Substitutions in a minibinder against 7,8-dihydroneopterin aldolase

The target was 7,8-dihydroneopterin aldolase, an enzyme of folate biosynthesis, from an unclassified Bacteroidota organism. The binder had 68 residues.

Target sequence, possibly a single domain of the protein: MGLIEIEDIEVFAYHGCTESEKIIGGNFIVDISYKYNSAKAEENDDITLAVNYQDITNIAREEMRQTSNLIEHVCKRIFDKIKLKYNKNISYLKVTISKKNPPVGGFVKNVKFTKEENI

Starting binder: QSLYQRMYDALVEAYRENGGRFSEKALIKIYKEFKKEYGDEEAEELSQYLDRQVYRVAEDEEEERRRQ

Predicted complex (target, then binder):
Amino acid sequence: MGLIEIEDIEVFAYHGCTESEKIIGGNFIVDISYKYNSAKAEENDDITLAVNYQDITNIAREEMRQTSNLIEHVCKRIFDKIKLKYNKNISYLKVTISKKNPPVGGFVKNVKFTKEENI
Amino acid sequence: QSLYQRMYDALVEAYRENGGRFSEKALIKIYKEFKKEYGDEEAEELSQYLDRQVYRVAEDEEEERRRQ
Repeated sequence: MGLIEIEDIEVFAYHGCTESEKIIGGNFIVDISYKYNSAKAEENDDITLAVNYQDITNIAREEMRQTSNLIEHVCKRIFDKIKLKYNKNISYLKVTISKKNPPVGGFVKNVKFTKEENI
Repeated sequence: QSLYQRMYDALVEAYRENGGRFSEKALIKIYKEFKKEYGDEEAEELSQYLDRQVYRVAEDEEEERRRQ
């Protein structure tokens, strides 16, 4: 089993419940990790035997362009779409959405939500 | 005076007037004023710049306070 880690997918989006989030928007980071049986791809140097991380990145970018109120909801949409497409090829999936909050009253600097499953 | 310096100055003023913090209302007001001036086509770029300047102002003002 091989592990692929896609780190720091940066997406500008309007996710959130607050007026500022809906009007101004913000920067989000998506991190994705998955495991698949990579032995044949490793041996044969053949991209058709791999689970293509570019396709998974594109799924994340497309879903992040659809506004959700909660980062949990957009995380679930990304997770479910990847799982639906690759459930026969991957054995593990982890999706993390990171939101960097501005320094306003009751300030929390960074918020992350992670959905993770053995498949 | 550049867009960046004018927005930074506006953010500093808002930060100081609100007791060393930003309010959601103040950030929206500043965003809308600068968006109106510089056009809708640059809205995403303006938002990303505003986000960076908000953190820069908070950091600079905290550093200034520590020196006093």

The site on the target comprised a helical stretch bearing Glu19, Ser20, Ile23 and Ile24, strand residues including Phe12 and Asn27, and a loop running through Asn101 and Phe107. The binder initially laid helix 2 against the helical stretch, while helix 3 reached from Ile24 across the strands to the loop. All structures and outcomes here were computed, with binding assessed by scoring predicted interfaces and never measured. At each step, a script made substitutions in the baseline, the best design up to that point.

Step 1. I28K+E44Q+L50R was far inferior to the starting design by the score. The binder's Ile28 and Leu50 had rested on the target's Ile23 and Ile24, respectively, and Glu44 on Phe12. The variant could not be placed reliably. Two charges arriving on a hydrophobic patch were a plausible cause, although the individual effects could not be separated.

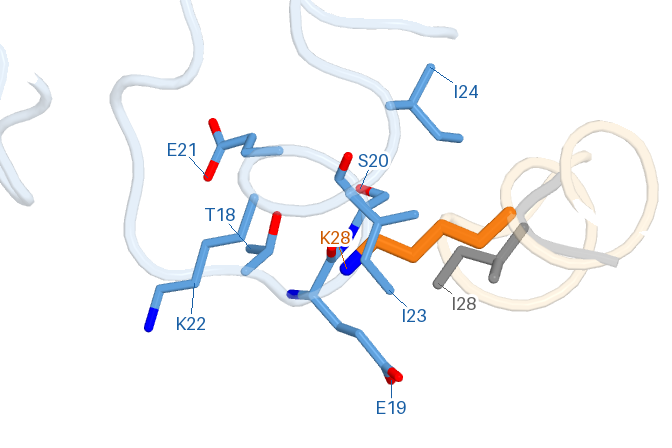
I28K, superposed on the baseline pose near target Glu19, Ser20, Ile23 and Ile24, with the old side chain gray, the new one orange and target residues blue. The close-ups each come from a single predicted structure, whose polar contacts are dashed; the discussion ignores those that don't recur across predictions.

Step 2. L27I+K32Y+Q48H was predicted to diminish binding. In helix 2, Leu27 had grazed the target's Ile24 and Val104, and Lys32 had lain against Ile23. In helix 3, Gln48 had touched the target's Phe12 and hydrogen-bonded to its Asn27. The shorter histidine may have missed that bond, but the new pose was too uncertain to tell. The starting design remained the baseline.

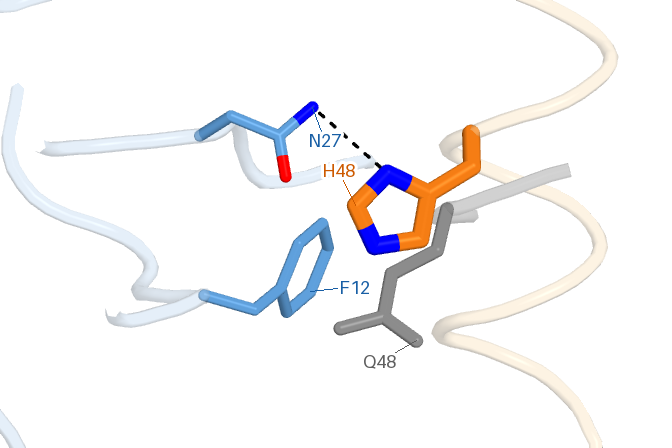
Q48H beside target Phe12 and Asn27.

Step 3. Y31V+K35R+S47G was predicted to stabilize the complex and became the baseline. Val31 covered the target's Ile23 and Ile24, as the larger tyrosine had. Arg35 hydrogen-bonded to the Ile23 backbone, whereas lysine had made no lasting contact. Gly47 gave up serine's bond to the Ile24 backbone and only brushed Phe12 and Ile24.

Elsewhere, the binder's Ile28 reached the target's Ile24 and Lys32 formed a salt bridge with Glu19, while the binder's Glu24 lost its hydrogen bonds around target Thr18 to Ser20. Smaller side chains may have let the helices settle closer, but no substitution could be credited individually.

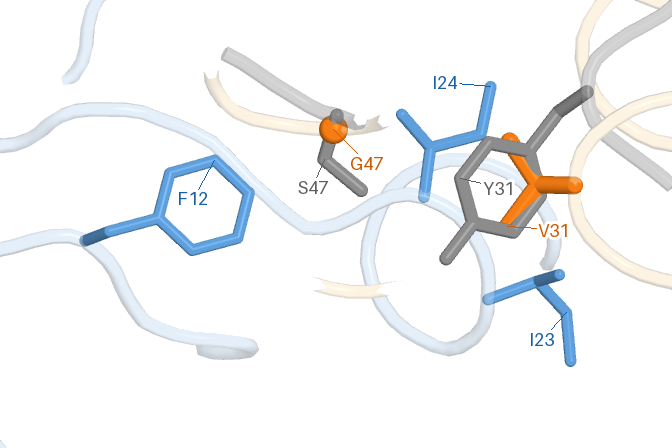
S47G and Y31V with target Phe12, Ile23 and Ile24.

Step 4. K32Y was inferior by the score and was dropped. Tyrosine still lay against the target's Ile23, but offered Glu19 a neutral hydrogen bond in place of the salt bridge. A new contact between the binder's Glu24 and target Phe107 did not compensate. Lysine probably suited this spot because its aliphatic stem could cover the isoleucine while its charged tip met the carboxylate.

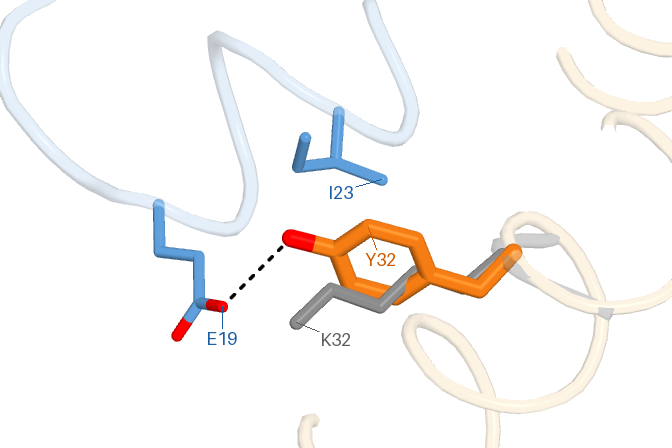
K32Y next to target Glu19 and Ile23.

Step 5. S23W+I28F+D51Q was predicted to destabilize the complex severely. The binder's Ser23, in a loop, had had no regular partner. Ile28 had fitted against target Glu19, Ser20, Ile23 and Ile24, and Asp51 had hydrogen-bonded to Asn27. No dependable pose emerged. An aromatic ring may have crowded the space that isoleucine filled, though the other substitutions could also have contributed.

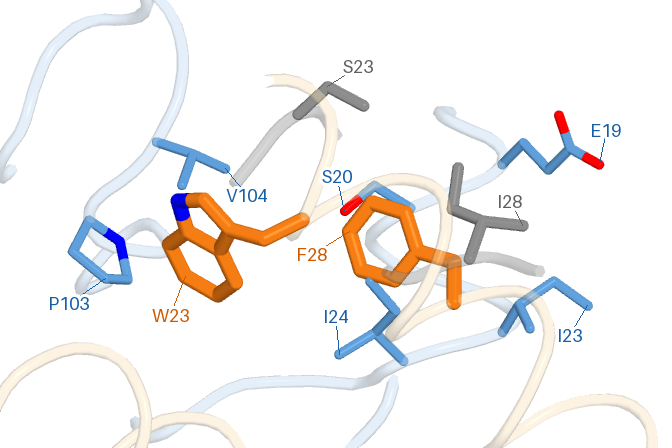
I28F and S23W, superposed on the baseline pose, with target Glu19, Ser20, Ile23, Ile24, Pro103 and Val104.

Step 6. For F22V+E44F+Q48V, the prediction was greatly diminished binding. The binder's Phe22 had only skimmed target Val104, while Glu44 and Gln48 had both leaned on Phe12. Hydrophobic replacements might seem natural beside that ring, but the placement became unreliable. The longer polar side chains may have been better suited to an edge shared with solvent.

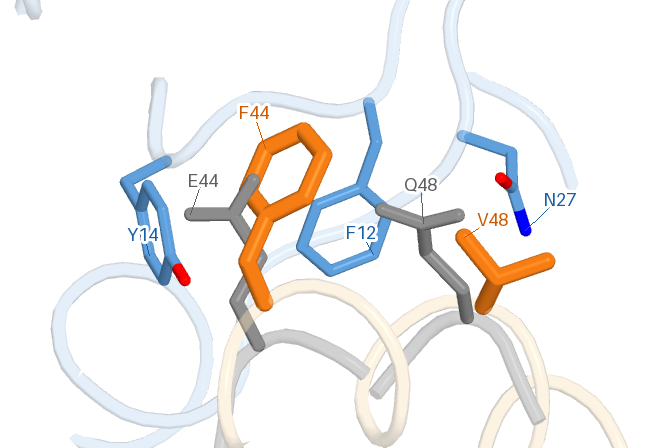
E44F and Q48V near target Phe12, Tyr14 and Asn27.

Step 7. D51H was predicted to boost binding and was carried forward. Aspartate in this helix 3 position had hydrogen-bonded to the target's Asn27. Histidine instead lay against Phe12, Gly26, Pro102 and Pro103, and bonded to the Gly25 backbone. As the only substitution, it accounted for the gain. The imidazole probably fitted because it combined a flat packing surface with a polar nitrogen, useful where glycines leave the main chain accessible.

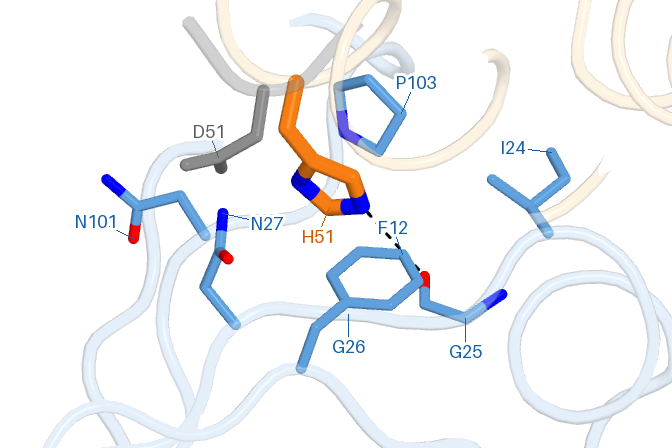
D51H among target Phe12, Gly25, Gly26, Asn27 and Pro103.

Step 8. Q1M left the score essentially unchanged and was not kept. Neither side chain at the binder's N-terminus engaged the target consistently. The model lost the contact of binder Leu27 with target Val104 and the hydrogen bond from binder Glu44 to target Tyr14, suggesting that neither was decisive.

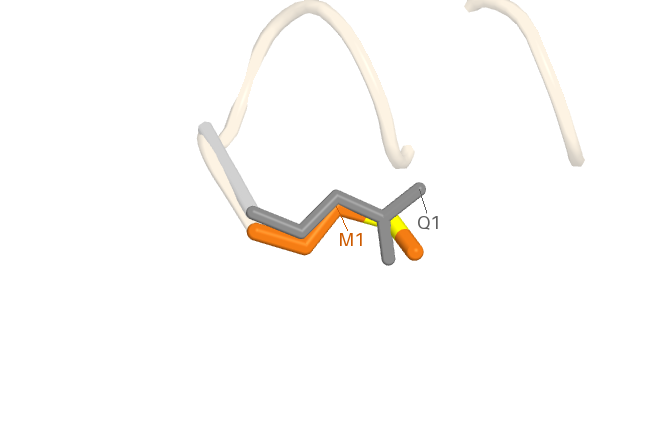
Q1M, with no target residue near enough to be drawn.

Step 9. L50F was predicted to diminish binding sharply. Leu50, in helix 3, had made only glancing contact with the target's Ile24 and Pro103, yet phenylalanine left the binder without a credible pose. Such light contacts did not explain the loss. The ring may have disturbed the packing between the binder's own helices.

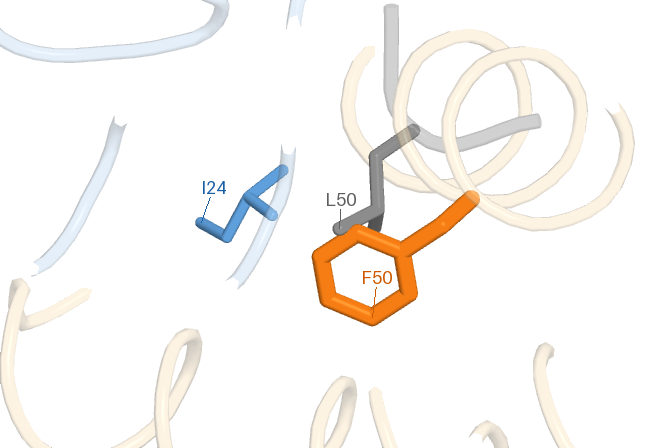
L50F, superposed on the baseline pose beside target Ile24.

Step 10. E24D+L27V+V31I proved far inferior by the score. The binder's Glu24 had touched target Ser20 and Val104, Leu27 had touched Val104, and Val31 had covered Ile23 and Ile24. Each replacement kept its chemical class, but together they gave no trustworthy placement. The shape of this helix 2 face evidently could matter as much as its polarity.

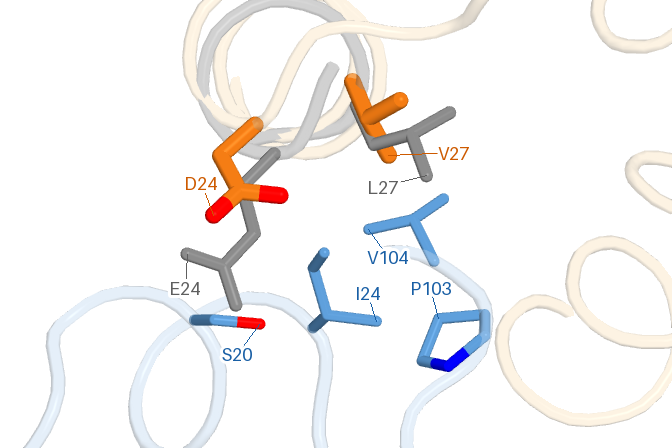
E24D and L27V, superposed on the baseline pose, with target Ser20, Ile24, Pro103 and Val104.

Step 11. V31T was predicted to destabilize the complex substantially. Threonine kept valine's contact with the target's Ile23 but lost Ile24. The binder's His51 gained Ile24 and left Pro103, and Glu44 came away from Tyr14. Since threonine and valine are nearly the same shape, the likely cost was putting a hydroxyl against a nonpolar surface with nothing to replace its bonds to water.

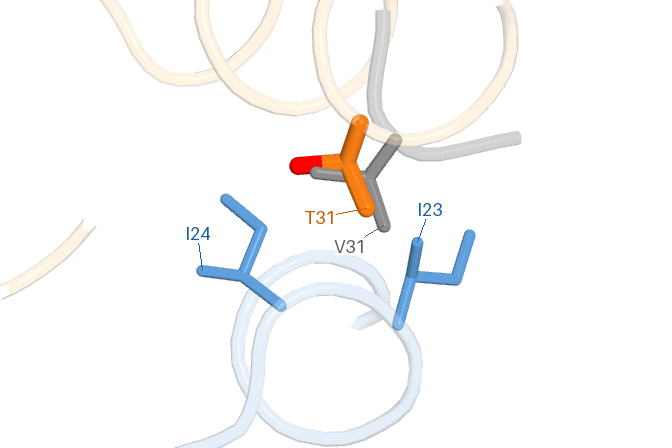
V31T against target Ile23 and Ile24.

Step 12. With L27V+V31L+Y55E, predicted binding was much diminished. The binder's Leu27 had met target Val104, and Val31 the isoleucine pair. Tyr55, in helix 3, had rested on Pro103 and hydrogen-bonded to its backbone. Glutamate would make a poor substitute for a ring against proline, but with the pose unresolved, the reshaping of helix 2 was equally suspect.

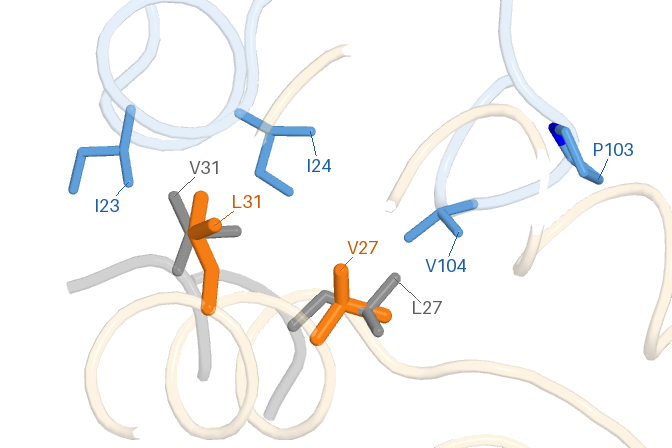
V31L and L27V near target Ile23, Ile24, Pro103 and Val104.

Step 13. V31E+L50Y+Y55V was predicted to destabilize the complex heavily, and no pose could be trusted. It put a carboxylate where Val31 had met the target's isoleucines, enlarged Leu50, and removed the Tyr55 ring from target Pro103. The first two changes resembled the polar and aromatic substitutions of steps 11 and 9, so either might have sufficed.

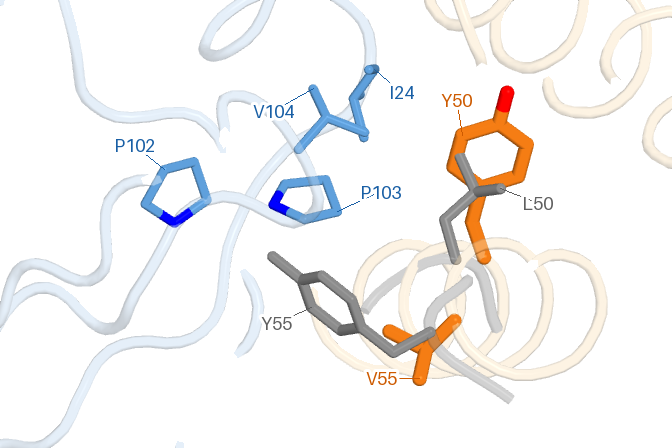
Y55V and L50Y, superposed on the baseline pose, with target Ile24, Pro102, Pro103 and Val104.

Step 14. I28K was far inferior by the score. Isoleucine had nestled among the target's Glu19, Ser20, Ile23 and Ile24, whereas the lysine variant had no well-defined placement. Even with a glutamate nearby, this position appeared to need a compact hydrophobic group. The result also suggested that I28K could have been enough to cause the loss in step 1.

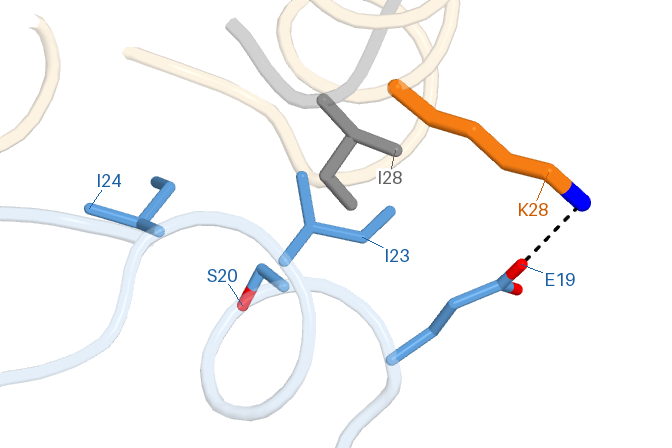
I28K with target Glu19, Ser20, Ile23 and Ile24.

Step 15. F22L+L27R+Y55F was predicted to diminish binding greatly. The binder's Phe22 and Leu27 had bordered target Val104, the former only faintly. Arginine brought a charge to that nonpolar spot, while Phe55 lacked the hydroxyl that had presumably bonded to the Pro103 backbone. The model was too uncertain to apportion the loss.

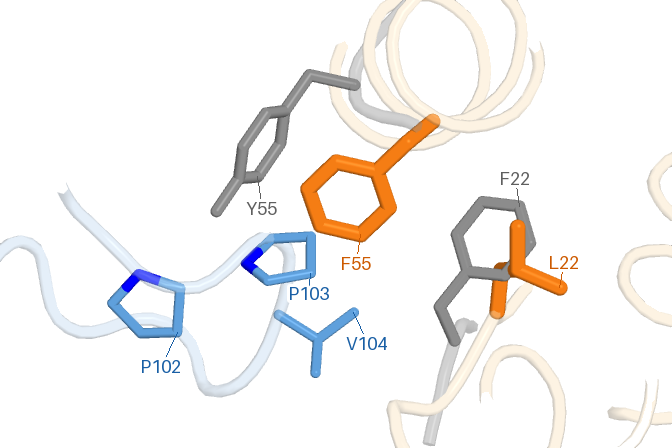
Y55F and F22L, superposed on the baseline pose near target Pro102, Pro103 and Val104.

Step 16. By the score, Q48R+L50A+H51Y was markedly inferior, and its contacts could not be read reliably. Gln48 had lain on the target's Phe12, Leu50 at the fringe of Ile24, and His51 over Phe12 and Gly26 with a bond to Gly25. Tyrosine may have been too long to reproduce that fit, and alanine may have loosened the binder's core.

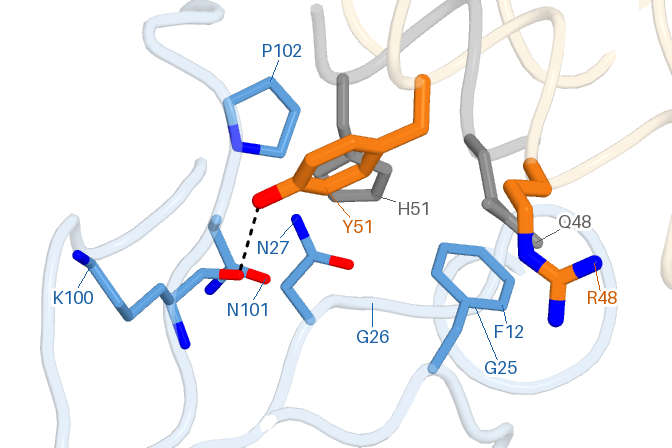
H51Y and Q48R with target Phe12, Gly25, Gly26, Asn27 and Pro102.

Step 17. F22L+E24D+Q48K was superior by the score and became the baseline. Lys48 lay on the target's Phe12, as glutamine had. Leu22 lost phenylalanine's faint touch on Val104, and Asp24 lost glutamate's contacts with Ser20 and Val104. The pose shifted, taking binder Leu27 off target Val104 and binder His51 and Val54 off Pro103.

These contacts did not explain the improvement, and no substitution was isolated. F22L and E24D had appeared in steps 15 and 10, so neither was unfavorable in every setting.

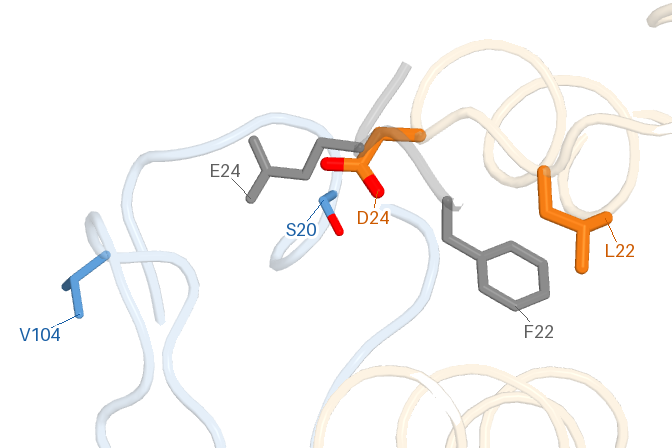
E24D and F22L near target Ser20 and Val104.

Step 18. V31F+R35K+G47S was predicted to destabilize the complex strongly. Phe31 still covered the target's Ile23 and Ile24, but Lys35 lost arginine's bond to the Ile23 backbone. Ser47 pressed on Phe12 and Ile24 and bonded to the Ile24 and Gly25 backbone.

In the shifted pose, the binder's Asp24 gained target Ser20, and Leu50 gained Ile24. However, Ile28 left Ile24, the Lys32 salt bridge to Glu19 broke, and Glu44 lost its bond to Tyr14. This nearly reversed step 3, again suggesting that the fit of helix 2 outweighed the hydrogen bonds available to serine.

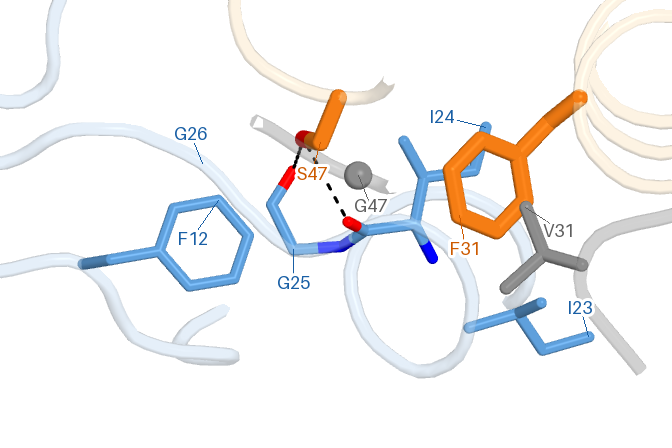
G47S and V31F with target Phe12, Ile23, Ile24, Gly25 and Gly26.

Step 19. I28H+G47I+H51A was predicted to diminish binding severely, leaving no convincing pose. It placed a polar ring where Ile28 had met the target's helix, added bulk where Gly47 had skirted Phe12 and Ile24, and removed the imidazole that had bonded to Gly25. Any of these could have been responsible.

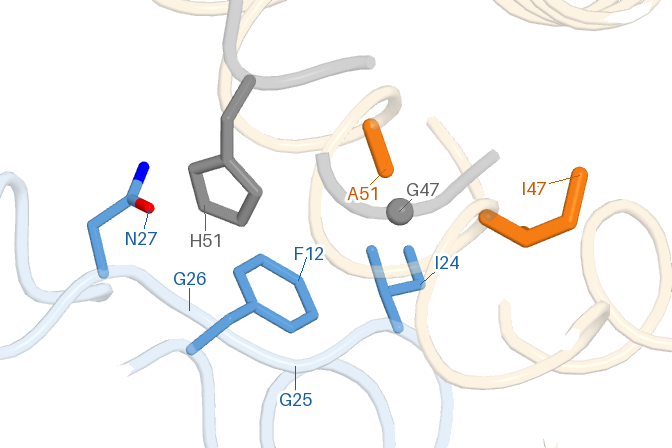
H51A and G47I, superposed on the baseline pose, with target Phe12, Ile24, Gly25, Gly26 and Asn27.

The best design was that of step 17, carrying F22L+E24D+Y31V+K35R+S47G+Q48K+D51H. It was far superior to the start by the score, and its interface was predicted with confidence.

Final binder: QSLYQRMYDALVEAYRENGGRLSDKALIKIVKEFRKEYGDEEAEELGKYLHRQVYRVAEDEEEERRRQ

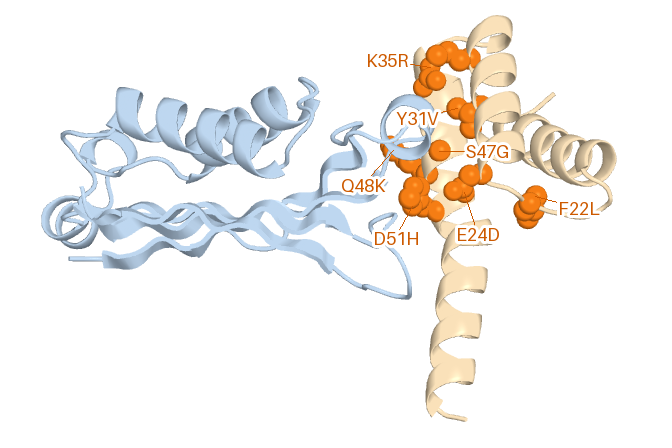
The final complex, with the target pale blue, the binder pale orange and side chains that differ from the start as orange spheres.

Against this target, the predictions favored a helix 2 that covered Ile23 and Ile24 with compact aliphatic side chains, the binder's Ile28 and Val31. Beside them, Lys32 supplied a positive charge for target Glu19, and Arg35 a hydrogen bond to the Ile23 backbone. On helix 3, His51 gave the clearest individual gain, lying over target Phe12 and Gly26 and bonding to Gly25. Gly47 and Lys48 were favored near Phe12, though only in combination with other substitutions. The binder's unchanged Glu44 engaged target Phe12, Tyr14 and Arg65, while Glu59 bonded to Asn101 and Glu62 rested on Phe107.

The predictions argued most directly against a charge at binder position 28, a polar group at 31, loss of the positive charge at 32, and an aromatic ring at 50. Overall, they favored close nonpolar packing on the target's isoleucine pair, with charged and hydrogen-bonding groups around its rim.